The target is 8-demethyl-8-(2, 3-dimethoxy-alpha-L-rhamnosyl)-tetracenomycin-C 4'-O-methyltransferase.

Target sequence, possibly a single domain: MKSRDSKSQSKNDLNQFSGAAALFESEAIDLIERIEAFPKYASRQSIAKFLTKYEIFKKILGVNGSIVECGALHGAGTLTWAKLSAIFEPANHTRKVFSFDTFEGFPSVHENDSAKGTFNQMHVGGLTGSSEESVRRAIEVFDMNRPISHIAKVELVKGDIMQTADAFVEANPHLVVALLYLDFDLYEPTKKALEVFLPKMPKGSIIVFDELNAQIFPGETRAVDEVVGLRNLKIERFPFDSYVSYAQL

Starting minibinder: GKERRFLKQLAEFAPEKHREKIKNLTIEELAEIMKRLALYRSSRFKEIMKGVEKAETEEDFRALGFSLAHLVYKTRKWPAFLYAVEEA

This is the structural model for those sequences.
Amino acid sequence: MKSRDSKSQSKNDLNQFSGAAALFESEAIDLIERIEAFPKYASRQSIAKFLTKYEIFKKILGVNGSIVECGALHGAGTLTWAKLSAIFEPANHTRKVFSFDTFEGFPSVHENDSAKGTFNQMHVGGLTGSSEESVRRAIEVFDMNRPISHIAKVELVKGDIMQTADAFVEANPHLVVALLYLDFDLYEPTKKALEVFLPKMPKGSIIVFDELNAQIFPGETRAVDEVVGLRNLKIERFPFDSYVSYAQL
Amino acid sequence: GKERRFLKQLAEFAPEKHREKIKNLTIEELAEIMKRLALYRSSRFKEIMKGVEKAETEEDFRALGFSLAHLVYKTRKWPAFLYAVEEA
Repeated sequence: MKSRDSKSQSKNDLNQFSGAAALFESEAIDLIERIEAFPKYASRQSIAKFLTKYEIFKKILGVNGSIVECGALHGAGTLTWAKLSAIFEPANHTRKVFSFDTFEGFPSVHENDSAKGTFNQMHVGGLTGSSEESVRRAIEVFDMNRPISHIAKVELVKGDIMQTADAFVEANPHLVVALLYLDFDLYEPTKKALEVFLPKMPKGSIIVFDELNAQIFPGETRAVDEVVGLRNLKIERFPFDSYVSYAQL
Repeated sequence: GKERRFLKQLAEFAPEKHREKIKNLTIEELAEIMKRLALYRSSRFKEIMKGVEKAETEEDFRALGFSLAHLVYKTRKWPAFLYAVEEA
């Protein structure tokens, strides 16, 4: 049976994307009020991603250790973890959020990051450090009224994780990792993060995969399968999130 | 030019049936697609396009192509992007 020609859902999505942007930009409500009304403006998909992080964070409340986020991008994830910790465990000064990002340039792309296969690792000239500064300011603002704010909650680890991960673990012999969030979406940095941080993850801790099982971006899947073996993980997701999956160790 | 090299690399991250259309886009057509996705004003999109101007090697263009595809994918707009490419 041939389905009838129908309007593409993608055309409706395009209209919705434009409409949401126009709504936010044309609002008479003060900008701060618009931010506080975020469910009115944020996409359903953004809210779904936050709900996933909330559900996962609840699973680690009883697990000792810090959060390691691989890929900070604008700081939304970094501040989400920090705020969840401050909301649910305001006295827990030992749960820190460590976010690894270059804050510079475009990523090195490995042959394992392409569905077609072949490619050498590459270097691309950089973006400015303005994204890092923005995230650092957001952390400062967050700390203004955070419980126990004289003890740092969030630390950004700037640089290529291929160079920074080993030094970080060496400098922090106390590190226990309750949650590892993999959001580099590239083969080599994902592999490095797994090799360095998995040994620090106790039973009950969680690995989170932002881009597993993505046909056009196979790098994360390849890295996970190579270092751990997909068959050795109970990989789960929430019905409301088509992208993020996790494995509790 | 640099723009064509960038678009050829971007196309490699798309399904086979879309590759020729992506390779044959102009930068103005790509910009219009990004406007429809509400991604034209993205700081990351702007940085990618500045990067295209500075790129020198095929590795540079591949990283930039990856970065654009990744931006669209991570914002949950990849099916809409492919649809808009088909219309172009």

All structures and outcomes here come from computed predictions of the interface, and none is measured.

The first design makes the binder edits D60E and P79D, and it ranks better than the start. In helix 5, D60 only grazes target M122, H123 and V124, whereas the longer E60 rests against V124. Position 79 in helix 6 just brushes target S10 either way, so the added reach at 60 is the likelier explanation, though neither edit is tested alone. This becomes the reference, the best design so far and the base for further edits.

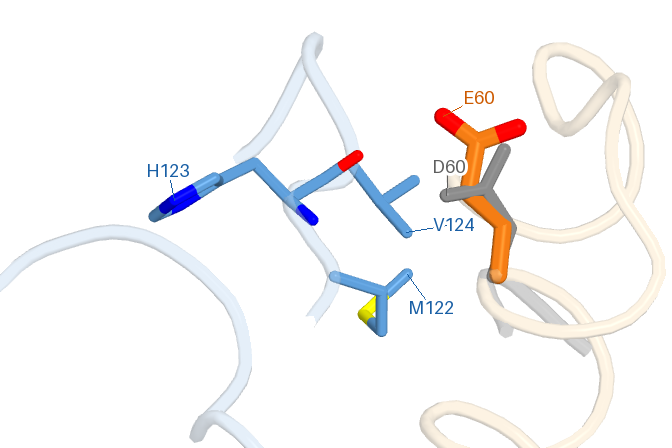
D60E beside target M122, H123 and V124, with the old side chain gray, the new one orange and target residues blue. Dashes in these pictures mark polar contacts in a single prediction; the text goes by what most predictions agree on, which may be fewer bonds.

R19M with E86D is predicted to be harmless, and the reference stays. Methionine removes a positive charge in helix 2 that lies close to target K116, and D86 in helix 6 gives up a faint touch on target K7. Binder F13 also meets target F217, but these changes bring no apparent net benefit.

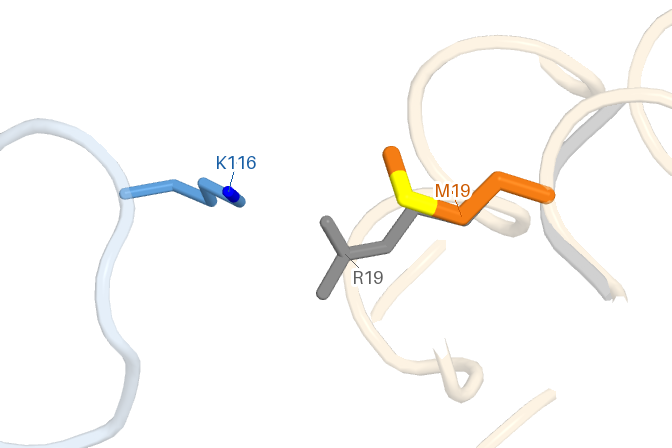
R19M with target K116.

Together, R36F, F61L and R62M rank worse and are dropped. In helix 5, M62 trades a hydrogen bond to target S114 for packing against target F119, while position 61 makes no lasting contact in either form. In helix 3, F36 keeps target L14 and adds a backbone hydrogen bond with target S18, but neighbouring L37 leaves target F17. Either loss could contribute.

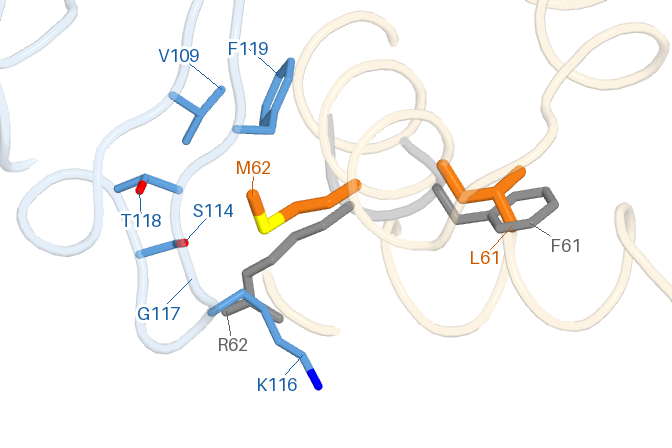
R62M and F61L near target V109, S114, K116 and F119.

The design with K50E, H70R and L82F ranks better and becomes the reference. H70 in helix 5 hydrogen-bonds to target D185 and E211. Arginine instead forms a salt bridge with D185 and a hydrogen bond to the backbone of target D183, and its positive charge plausibly suits this acidic patch. Binder R62 also gains a bond to the backbone of target V109, and binder K74 no longer sits near the like-charged target K49. E50 only skims target L127 and F82 has no steady partner, which points to R70 without proving it.

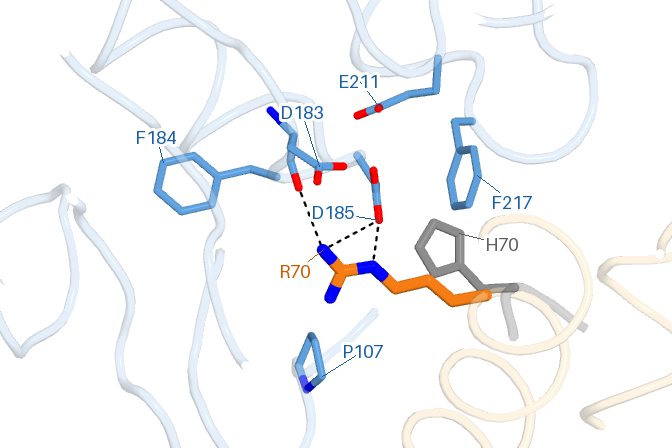
H70R among target D183, F184, D185, E211 and F217.

R44Y and A80L are predicted to be very harmful and are discarded. R44 in helix 4 bonds to the backbone of target G105 and lies against F106, but tyrosine moves over to target T128 and G129. In helix 6, A80 touches only target L14, while leucine also presses on S10, D13 and F17. The binder shifts, so those extra contacts may reflect crowding.

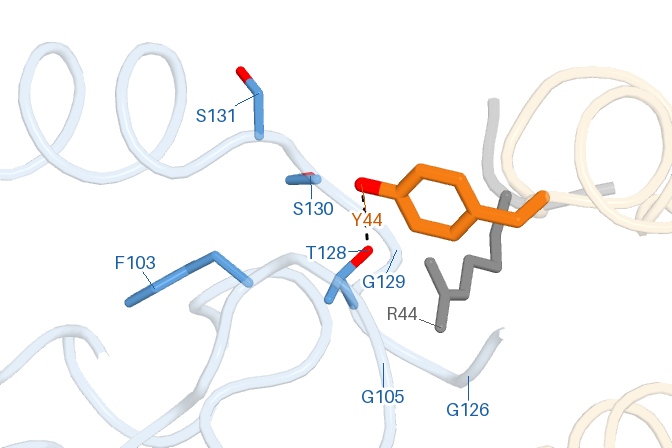
R44Y near target G105, T128 and G129.

L37I plus R76L ranks worse, so neither is kept. I37 retains the contacts with target L14 and F17. In the loop after helix 5, L76 still reaches target Q45 and Y243 but loses the contact with K49 and the salt bridge to D241. The missing charge pair seems the likeliest cost.

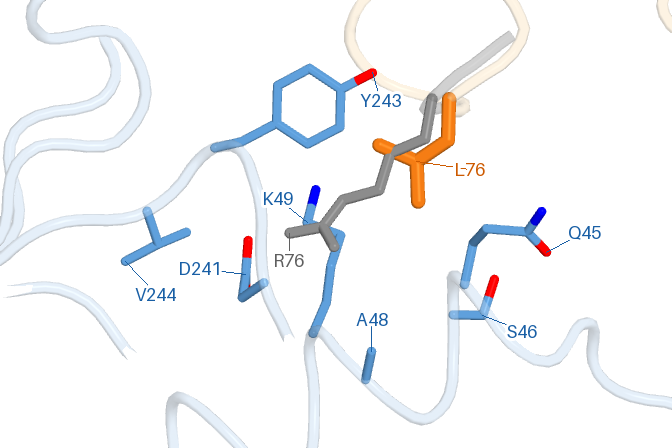
R76L with target Q45, K49, D241 and Y243.

Combining E60D with D79Y is predicted to be harmful, and the reference stands. Back at aspartate, position 60 lets go of target M122 and V124, and binder R62 loses its backbone bond to target V109. Y79 remains marginal at target S10. This supports the idea that length matters at 60, although position 79 again changes alongside it.

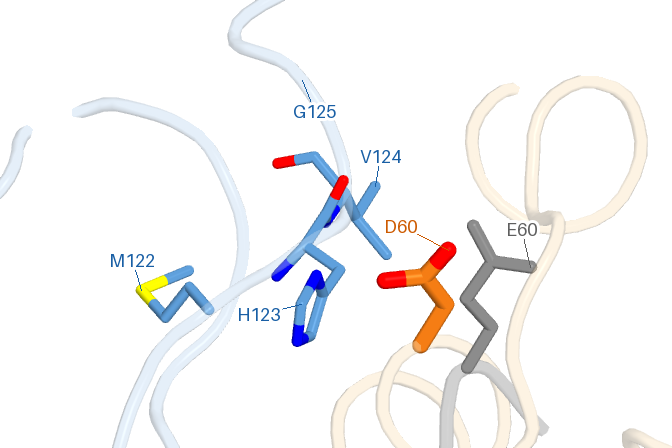
E60D beside target M122, H123, V124 and G125.

With L37F and A38V, the design ranks far worse and is set aside. At the end of helix 3, F37 still contacts target L14 and F17, and V38 in the following loop still meets F17. The larger side chains may fit poorly against this target helix, but the contacts themselves do not explain the drop.

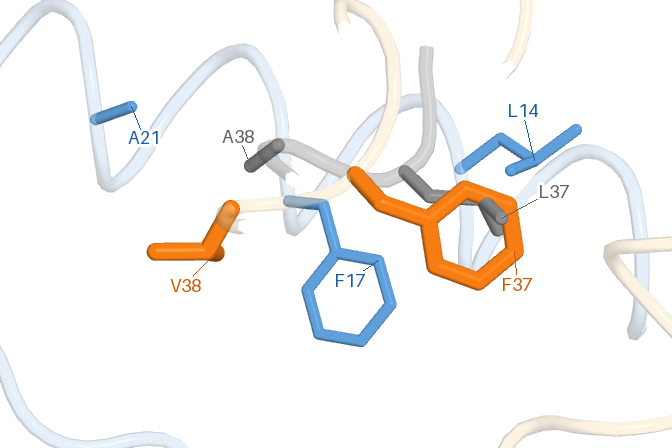
L37F and A38V facing target L14, F17 and A21.

P15Y, E50R and K54N leave the ranking about level and are not adopted. The loop residue Y15 settles against target Q215 and I216, while binder Y73 loses I216, perhaps offsetting the gain. In helix 4, position 50 hardly reaches target L127 with either charge, and N54 keeps the contact with target G125.

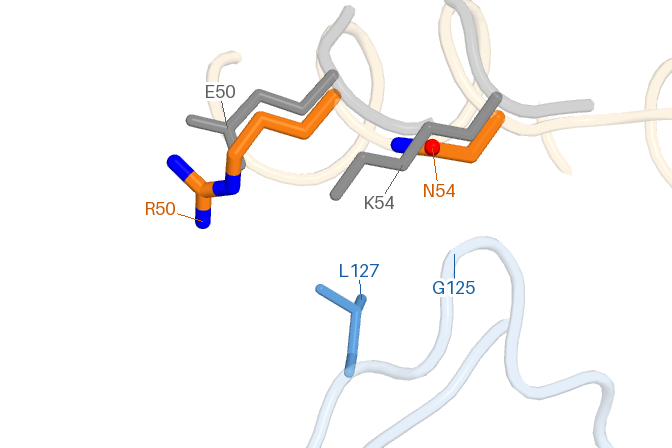
K54N and E50R with target G125 and L127.

E60L, R62A and F66E together rank far worse and are rejected. The binder can no longer be placed reliably, so only the old contacts offer clues. In the reference, F66 in helix 5 nestles among target P107, V109, L186 and F217, a hydrophobic setting where a carboxylate should be costly. Alanine also cannot replace the hydrogen bonds from R62 to the backbone of target V109 and E111, and L60 alters the contact with target M122 and V124, so the blame may be shared.

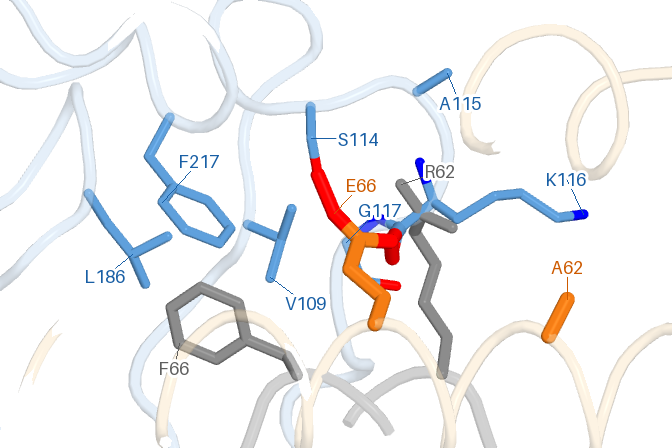
F66E and R62A near target V109, S114, L186 and F217.

The set R41D, R62K and A80L is predicted to be strongly harmful and is not carried forward. Reversing the charge at loop position 41 removes a salt bridge to target E25. K62 stays positive yet abandons the backbone of target V109 and E111 for F119, suggesting that arginine's hydrogen-bonding geometry matters there. L80 again spreads across target S10, D13, L14 and F17, while binder L37 and A38 lose F17.

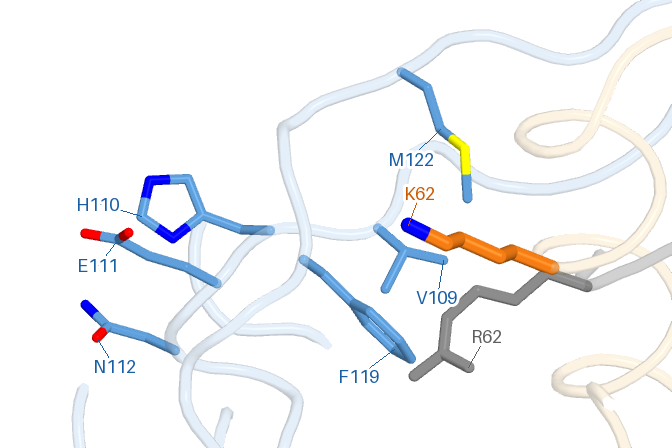
R62K with target V109, H110, E111 and F119.

E12K with W78L is predicted to be helpful, and both join the reference. In helix 1, E12 has no steady partner, while K12 lightly touches target E111 and S114, where a positive charge may complement the glutamate. In helix 6, the smaller L78 keeps tryptophan's contact with target I216. Binder P15 now meets target Q215 and I216, and binder F13 exchanges I216 for target S114, so local repacking may explain the gain.

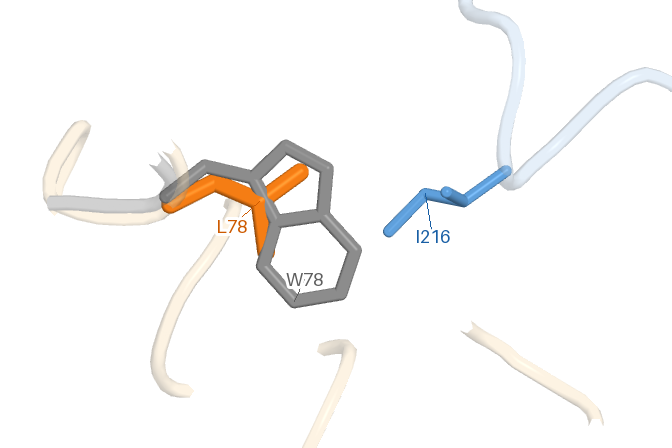
W78L against target I216.

A55G paired with Y73F ranks far worse, leaving the reference unchanged. Without its hydroxyl, F73 in helix 5 keeps target E211, A214, F217 and Y243 but loses I216. Binder R76 also loses its salt bridge to target D241 and comes near the positive charge of target K49. G55 gives up only a glancing contact with target V124, but glycine could loosen its loop, so either edit may be responsible.

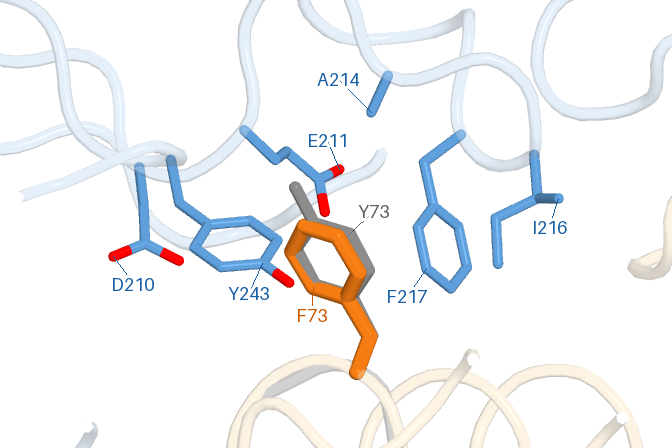
Y73F among target E211, A214, I216, F217 and Y243.

R44V, K54F and R70F are predicted to be very harmful, and none is retained. V44 leaves target G105 and F106 for L127, and F54 loses target G125 and L127. F70 lies against target F106, D185 and F217 but cannot make arginine's salt bridge or hydrogen bond. The binder changes position, plausibly because several polar anchors vanish at once.

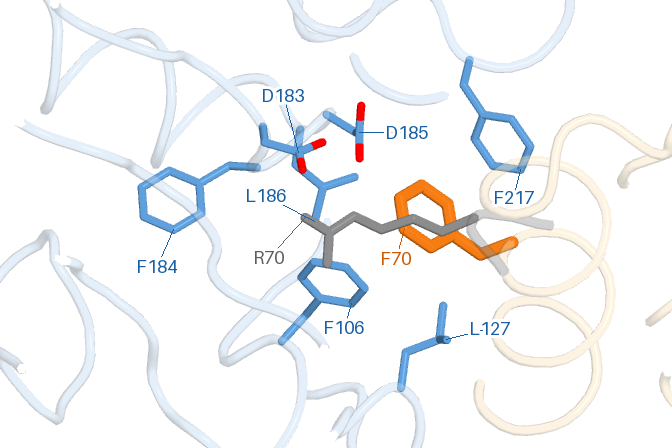
R70F near target F106, D183, D185 and F217.

The design carrying L37Y, A55H and L64E ranks far worse and is dropped. No dependable model of the complex emerges. In the reference, L64 in helix 5 covers target F106 and V124, an unpromising place for a charge. Y37 adds bulk where leucine meets target L14 and F17, and H55 enlarges a residue at the edge of target V124. Their effects cannot be separated.

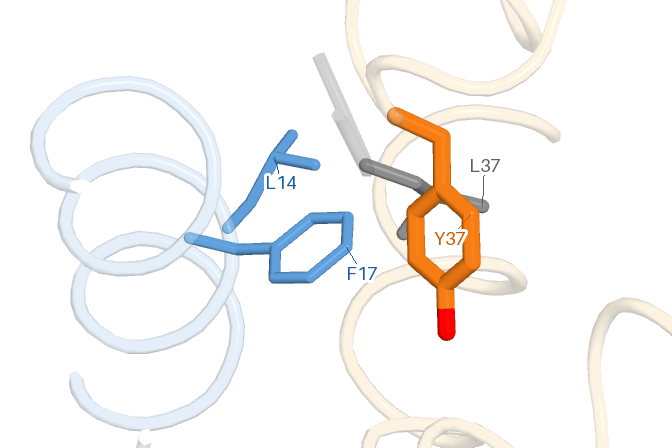
L37Y with target L14 and F17.

The best design overall carries E12K, K50E, D60E, H70R, W78L, P79D and L82F. It ranks far better than the start, and its interface is predicted with confidence.

Final sequence: GKERRFLKQLAKFAPEKHREKIKNLTIEELAEIMKRLALYRSSRFKEIMEGVEKAETEEEFRALGFSLARLVYKTRKLDAFFYAVEEA

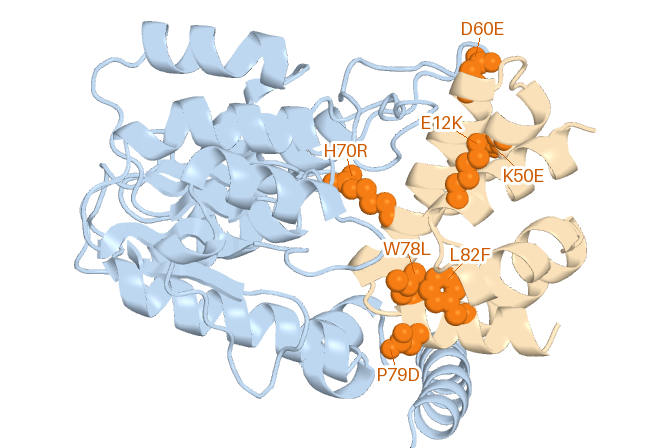
The final complex, with the target pale blue, the binder pale orange and side chains that differ from the start as orange spheres.

Since the edits all come in groups, the preferences at single positions are inferences. The predictions favor a binder centred on helix 5, with positive R70 and K74 facing the target's acidic cluster of D183, D185, D210 and E211. Beside them, they favor hydrophobic L64 and F66 against target F106, V109, L186 and F217, and tyrosine at 73. Glutamate at 60 supplies the reach to target V124. Arginines suit the surrounding sites, with binder 44 and 62 bonding to the target backbone and binder 41 and 76 pairing with target E25 and D241.

Against target L14 and F17, the predictions favor leucine at binder 37 and small side chains at 38 and 80, and leucine at 78 is enough for target I216. They disfavor extra bulk at 37, 38 and 80, acidic residues at 64 or 66, and replacing the anchoring arginines, even where the substitute makes new packing contacts.